The target is a DUF7455 domain-containing protein from Cellulomonadaceae.

Target sequence: MTALTLDTLAPELTRQDRCDRCGAQAFVKATIPTADGMELLFCGHHFRAHELKLVAAGATIQDERHRIDEQAAERV

Starting antibody Fv, with VH and VL each numbered sequentially: VH: QVQLVQSGAEVKKPGASVKVSCKASGYTFTDIVIHWVRQAPGQGLEWMGYINARYDATKYNEKFKGKATMTSDTSASTAYMELSSLRSDDTAVYYCARPLDYDADGLAYWGQGTTVTVSS VL: DIVMTQSPSTLSASVGDRVTITCKASQGVLQELAWYQQKPGKAPKLLISDASTLQSGVPSRFSGSGSGTEFTLTISSLQPDDFATYFCQQYLGFPRTFGQGTKLEIK

Backbone model:
């Protein structure tokens, strides 16, 4: 089993992906099985605010928060 | 003290447009999204969308795309909603509202509402 | 859209009664649910967020419970100030949606 195959097929979040709560750039996608597979997008702040509830609901988390630092470096 | 103060009542004819304002005070305007909610006479509440002035980001209820345009003026701490091509079923009270803080989602502060009446 | 269905649509009760209003979601919304009170000519007032968290300044006779698809608002001992219309709202999915309202009337 190779993690690279799964990672390569998962589309990365871009600047066009916006936090559902505030419209800031999203760095996390949550998929909620108990809400018919609803996909929610979060900025870092709102993911932290909702993380416990999402985990308790069994959400699948695509976590790209490491890219916040990459984008800050690109602006330098 | 957080306060949202809306513009006054409007009477319009079908086909006209109207721009409702919502002036925020008592907090940093760019910290919290402003939501818009409408209530037709004798009816329940409908969520129309939100605007985040910090990112000039909007989210619309699909039902109101093409009808409503949300904008903001950060220097005036004011959110706006423009309704175009008005019809009689656009008659409603229009509210602006915001959550308690940037972690909250329930709408804790509300403007007083702006009545828009569309009649021929 | 997630449909929020309140019951009853109208409720007649006396001061001192315990009243319960229910809100059913057409799909799971976790605990992402608020309750509002609205009096004629006034903006809605937030009572409960996150299904059960009482907002500051709201009397302790109000309480909320539920998760997923079924939620309740309870007033343990009805007061004259409580005659109003009550709305639930889900904020998990887009668009955000409100229930149709429950009018609480004095008997």

All structures and binding effects described here are computed predictions, not measurements.

What does VH D103K + VL D50Y do to the starting template, where VH D103 hydrogen-bonds to target H45 and VL D50 forms a salt bridge with target K53? Predicted stability is essentially unchanged, so the template stays. VH K103 rests against target A49 and VL Y50 against target K53, so new packing may offset the lost polar contacts.

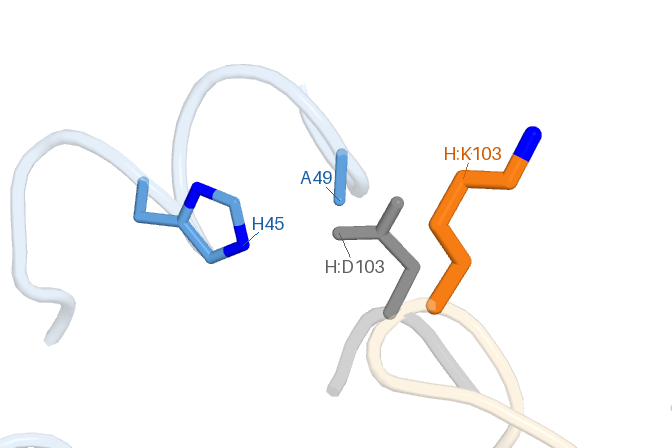
VH D103K beside target H45 and A49, with the old side chain gray, the new one orange and target residues blue. The close-ups each come from a single predicted structure, whose polar contacts are dashed; a bond that most other predictions lack is treated as absent in the text.

VH V33 packs against target C22, VH N52 hydrogen-bonds to its backbone, and VL R96 sits near target R21, so what follows from VH V33P + VH N52S + VL R96N? This mutant is predicted to stabilize the complex and becomes the template. VH S52 keeps the hydrogen bond, VH P33 only grazes the target, and VL N96 makes no lasting contact. VH K59 gains a salt bridge with target D20, and VH Y55 packs more broadly. Relieving repulsion between the arginines plausibly helps, although no mutation is tested alone.

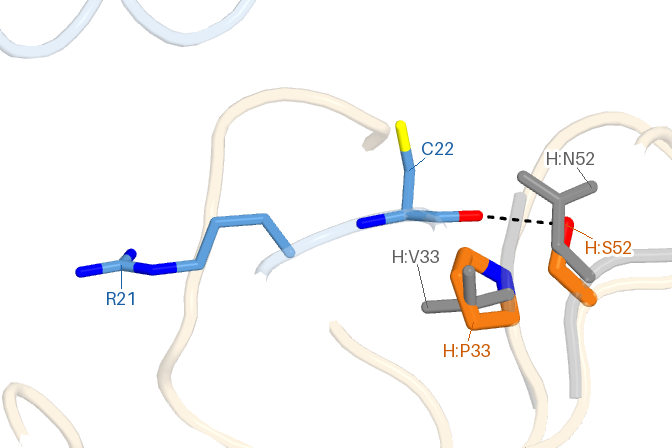
VH V33P + VH N52S beside target R21 and C22.

How does VL G28S + VL E32D fare, when the glycine brushes target T34 and A35 and the glutamate pairs with target R21 and K53? It is predicted to destabilize the complex. VL D32 keeps the salt bridges and VL S28 skims target M38, but hydrogen bonds disappear elsewhere, including that from VL Q27 to target A35. Replacing glycine may alter the loop's shape.

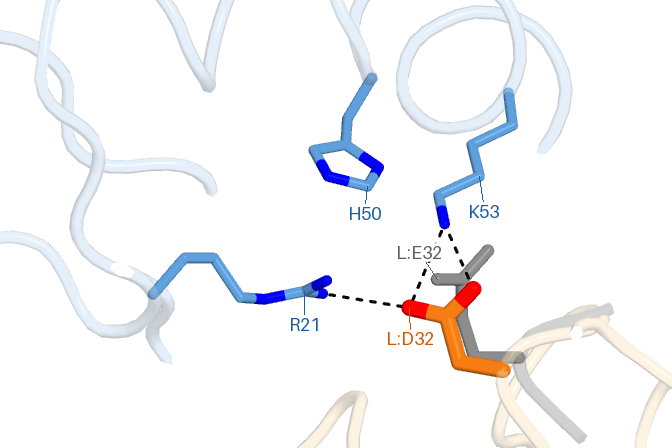
VL E32D with target R21, H50 and K53.

What about VH Y55R + VL D50W, replacing a tyrosine that covers target C22, G23 and A24 and an aspartate now scarcely reaching target K53? Strong destabilization is predicted. VH R55 loses the packing on target C22, while VL W50 leans on target K53. Poorer coverage of the target loop or the tryptophan's bulk could be responsible.

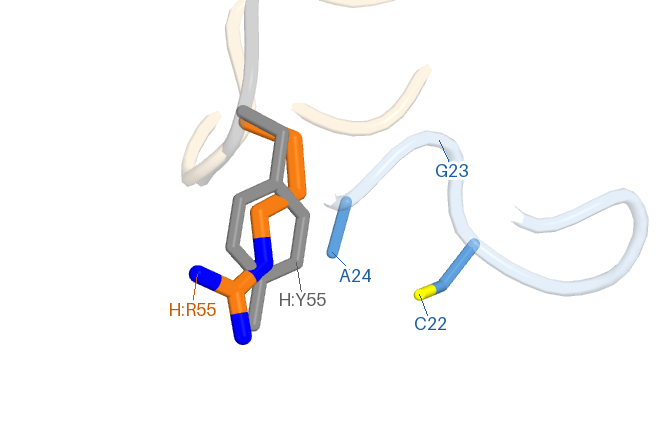
VH Y55R with target C22, G23 and A24.

VH Y50 hydrogen-bonds to the backbone of target C19, D20, C22 and G23, and VL E32 pairs with target R21 and K53. What happens with VH Y50F + VL E32D? The complex is predicted to be about as stable, and the template is kept. Without a hydroxyl, VH F50 loses those hydrogen bonds but still packs along target D20 to G23, while VL D32 retains the salt bridges. The ring may matter more than its hydroxyl.

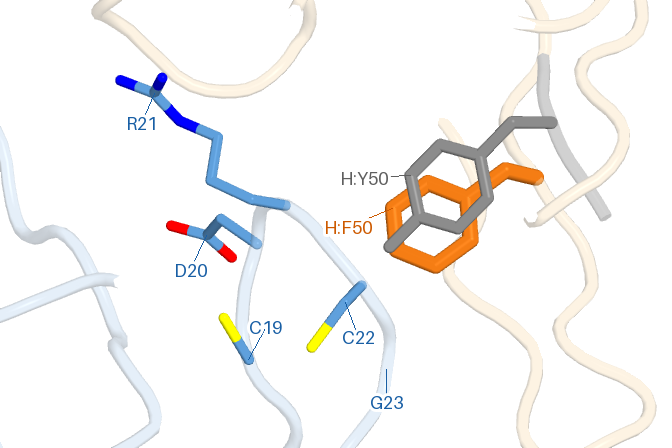
VH Y50F along target C19 to G23.

What comes of VL G28F + VL F94R, where the glycine lies near target T34 and A35 and the original phenylalanine rests on target D20? The prediction is a destabilized complex. VL F28 only brushes target A57. VL R94 hydrogen-bonds to the backbone of target D20 but brings positive charge near target R21, which may outweigh that gain.

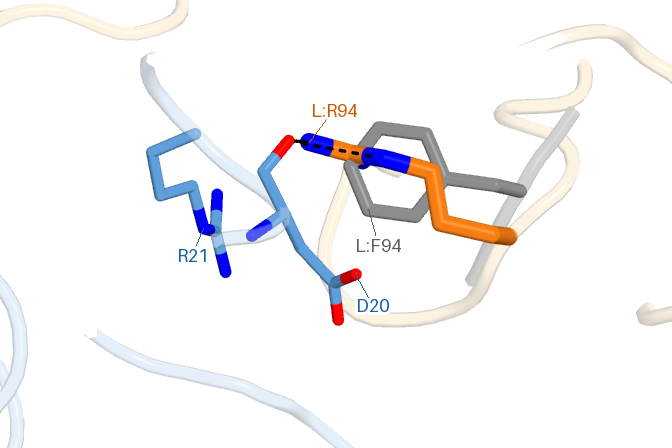
VL F94R beside target D20 and R21.

VH Y50 bonds to the backbone around target D20, VH Y102 packs against target C22, H45 and H46, and VL D50 grazes target K53. How does VH Y50F + VH Y102S + VL D50W compare? It is predicted to destabilize the complex severely. VH S102 keeps a backbone hydrogen bond to target H46 but loses the packing, VH F50 loses its hydrogen bonds, and VL W50 meets target K53. Since VH Y50F is tolerated in an earlier mutant, suspicion falls on the small serine or the bulky tryptophan.

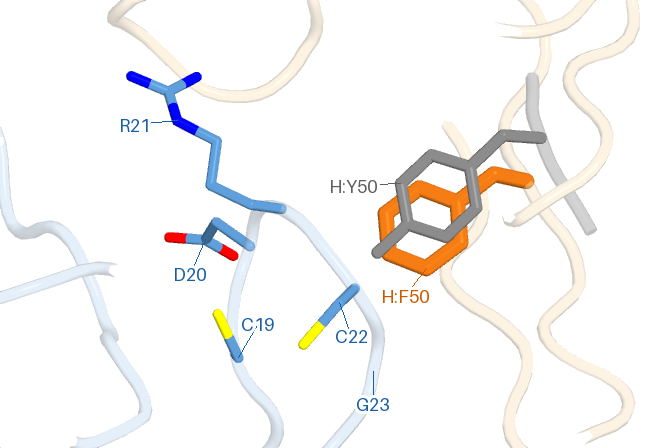
VH Y50F against target C19 to G23.

What is the effect of VL D50S + VL Y91K, given the aspartate's faint contact with target K53 and the tyrosine's backbone hydrogen bond to target R21? The pair is predicted to destabilize the complex. VL S50 has no stable partner, and VL K91 loses the hydrogen bond. Lysine is probably a poor neighbor for the target's arginine.

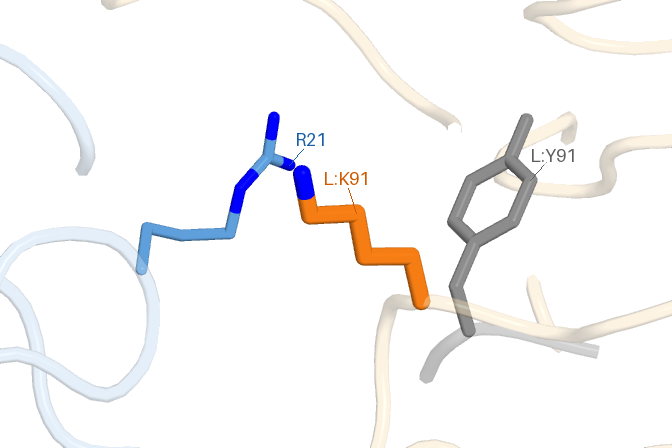
VL Y91K beside target R21.

VH Y55 covers target C22 to A24, and VL L92 sits against target I32, M38 and L40, so what does VH Y55N + VL L92H do? The mutations are predicted to destabilize the complex greatly. No reliable binding arrangement emerges, so new contacts cannot be read. More polar side chains may be ill suited to these packing sites.

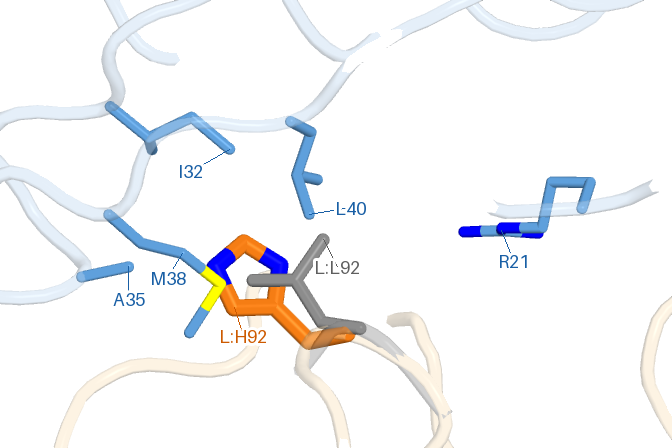
VL L92H overlaid on the template's pose, with target R21, I32, A35, M38 and L40.

What if VH D105Y + VL E32R replaces acids that pair with target R21 and, in the glutamate's case, K53? A large destabilization is predicted. The antibody again cannot be placed with confidence. Removing one negative charge and reversing another likely spoils the match to this basic patch.

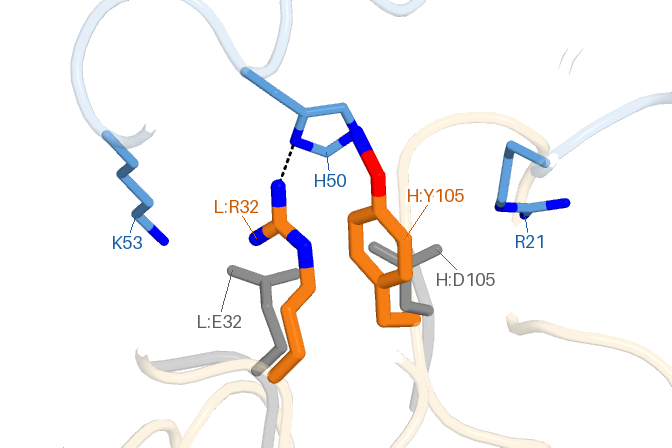
VH D105Y + VL E32R with target R21, H50 and K53.

How does the complex respond to VH S52R + VL G28H, when the serine bonds to the backbone of target C22 and the glycine skims target T34 and A35? It is predicted to be sharply destabilized. VH R52 keeps the bond and both new side chains add packing, while VH Y55 slips off target C22 and VL Q27 off target D36. The contacts do not readily explain so large an effect, though crowding is possible.

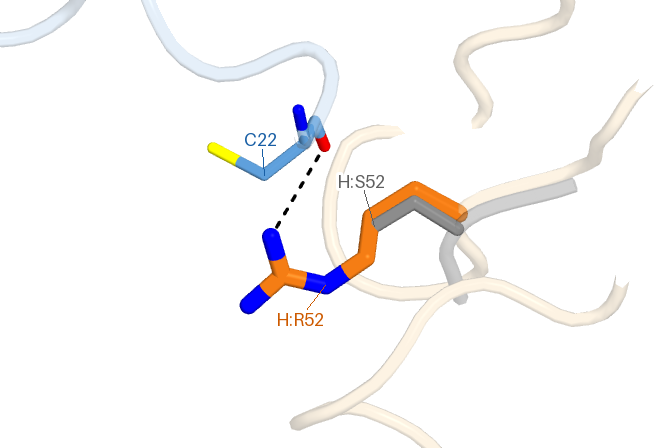
VH S52R beside target C22.

VH P33 lightly touches target R21 and C22, while VH Y102 lies against target C22, H45 and H46. Where does VH P33V + VH Y102R lead? The mutations are predicted to stabilize the complex, and both enter the template. The restored valine packs against target C22, and VH R102 keeps the packing on target H45 and the backbone bond to H46. Valine may fit the target loop better, while arginine's long side chain may stand in for the ring as serine cannot.

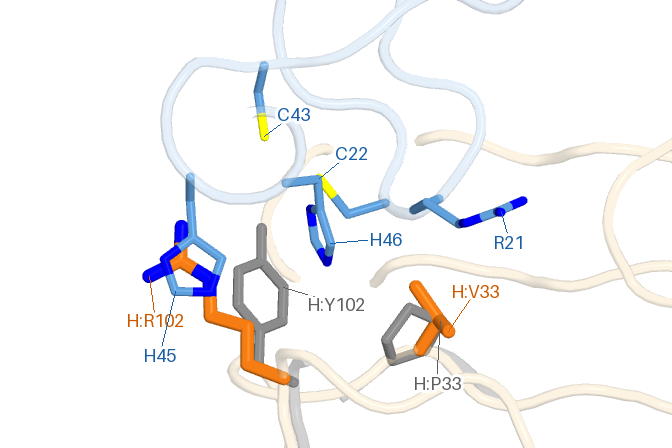
VH P33V + VH Y102R with target R21, C22, C43, H45 and H46.

What does VH V33T + VH K59E + VL F94I do, where the valine touches target C22, the lysine pairs with target D20, and the phenylalanine contacts target D20 and L40? Destabilization is predicted. VH T33 preserves its contact, but VH E59 loses the salt bridge and VL I94 no longer reaches target L40. Charge reversal near an acidic target residue is a likely contributor.

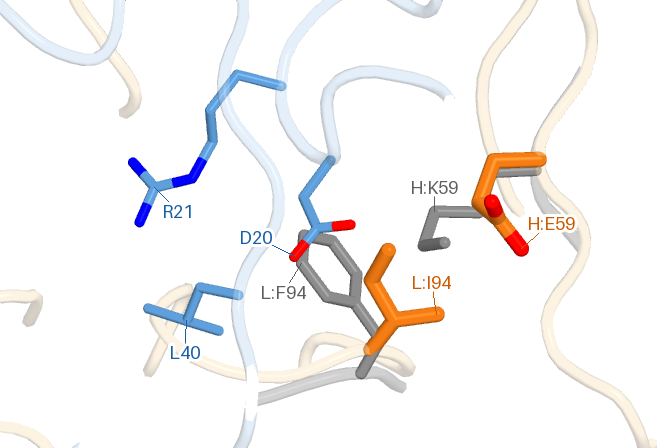
VH K59E + VL F94I with target D20, R21 and L40.

VL E32 bridges to target R21 and K53, and the backbone of VL Y91 bonds to target R21, so how does VL E32D + VL Y91H fare? It is predicted to stabilize the complex and becomes the template. Those interactions persist and VL L30 gains packing on target K53, although VL D50 loses a salt bridge to that lysine and VH D105 its bond to target H50. The contacts offer no clear explanation. Earlier mutants containing VL E32D show no gain, so the histidine or the combination may matter.

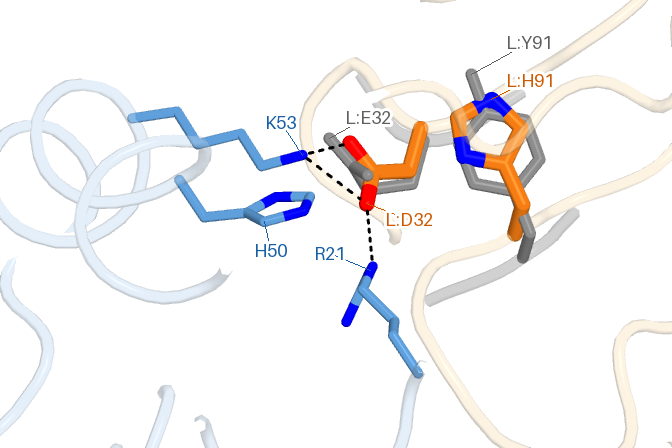
VL E32D + VL Y91H with target R21, H50 and K53.

What results from VH Y55L + VL G28K, with the tyrosine spanning target C22 to A24 and the glycine just reaching target T34 and A35? This mutant is predicted to destabilize the complex. VL K28 packs against target T34, but VH L55, V33 and S52 all lose interactions with target C22. The aromatic ring may help seat its neighbors.

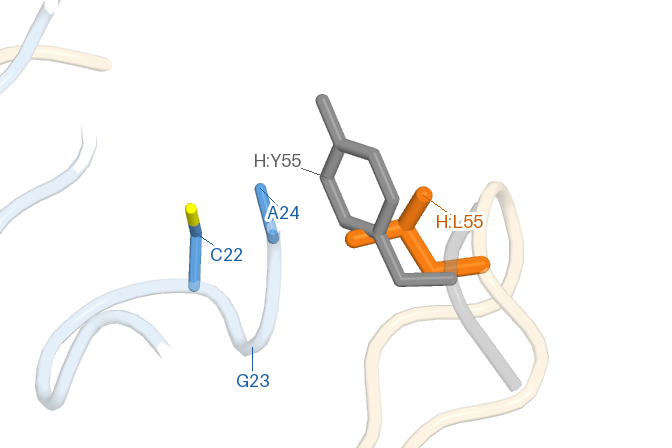
VH Y55L with target C22, G23 and A24.

VH Y50 packs and hydrogen-bonds along target C19 to G23, and VL L92 contacts target I32, M38 and L40. What does VH Y50K + VL L92V bring? The complex is predicted to be heavily destabilized. VH K50 retains only a bond to the backbone of target D20, VL V92 falls short of target I32, and VH K59 loses its salt bridge. Reduced packing in both chains probably contributes.

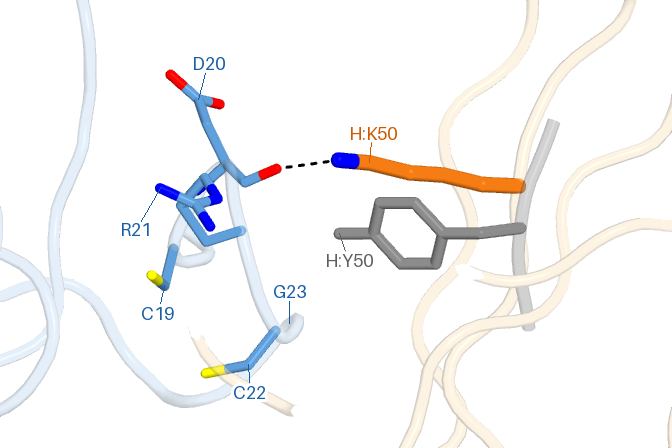
VH Y50K along target C19 to G23.

And VH V33A + VH A57G + VL L92I, whose original residues rest on target C22, G23 and the I32, M38 and L40 patch, respectively? These mutations are predicted to destabilize the complex strongly. The smaller VH residues make only glancing contact, and VL I92 misses target I32. Side-chain size and branching seem to matter alongside hydrophobicity.

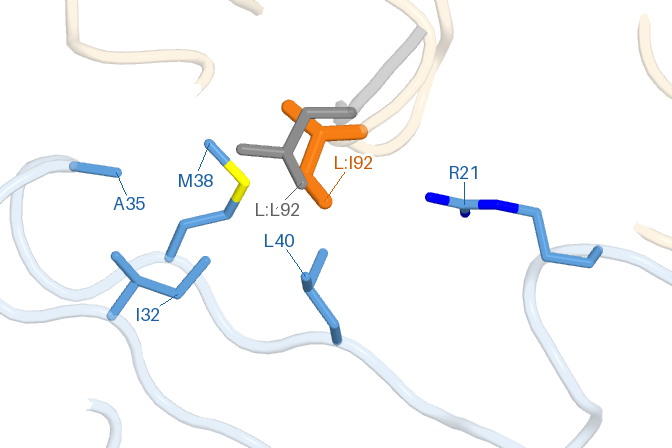
VL L92I with target R21, I32, A35, M38 and L40.

The best design of the series carries VH N52S + VH Y102R + VL E32D + VL Y91H + VL R96N, a combination predicted to stabilize the complex greatly relative to the start.

Its sequence: VH: QVQLVQSGAEVKKPGASVKVSCKASGYTFTDIVIHWVRQAPGQGLEWMGYISARYDATKYNEKFKGKATMTSDTSASTAYMELSSLRSDDTAVYYCARPLDRDADGLAYWGQGTTVTVSS VL: DIVMTQSPSTLSASVGDRVTITCKASQGVLQDLAWYQQKPGKAPKLLISDASTLQSGVPSRFSGSGSGTEFTLTISSLQPDDFATYFCQQHLGFPNTFGQGTKLEIK

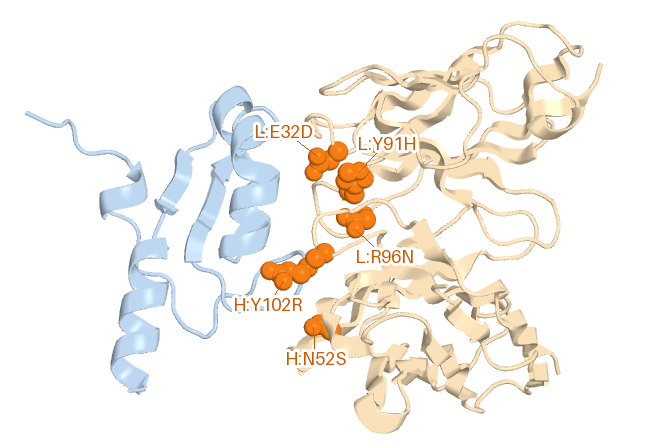
The whole final complex, with the target pale blue, the binder pale orange and side chains that differ from the start as orange spheres.

The predictions favor a binder that packs closely around the target loop from C19 to A24. That means aromatic rings at VH 50, VH 55 and VL 94, valine at VH 33, a small hydrogen-bonding residue at VH 52, alanine at VH 57, and lysine at VH 59 to pair with target D20. Target R21 and K53 are best matched by acids at VH 105 and VL 32, accompanied by histidine at VL 91 and a neutral residue at VL 96. Leucine at VL 92 suits the hydrophobic patch of target I32, M38 and L40, and a long side chain at VH 102 suits target H45.

The predictions disfavor added positive charge near target R21, smaller side chains at the main packing positions, tryptophan at VL 50 and replacement of VL G28. Because every mutant combines mutations, these preferences for single positions remain inferences.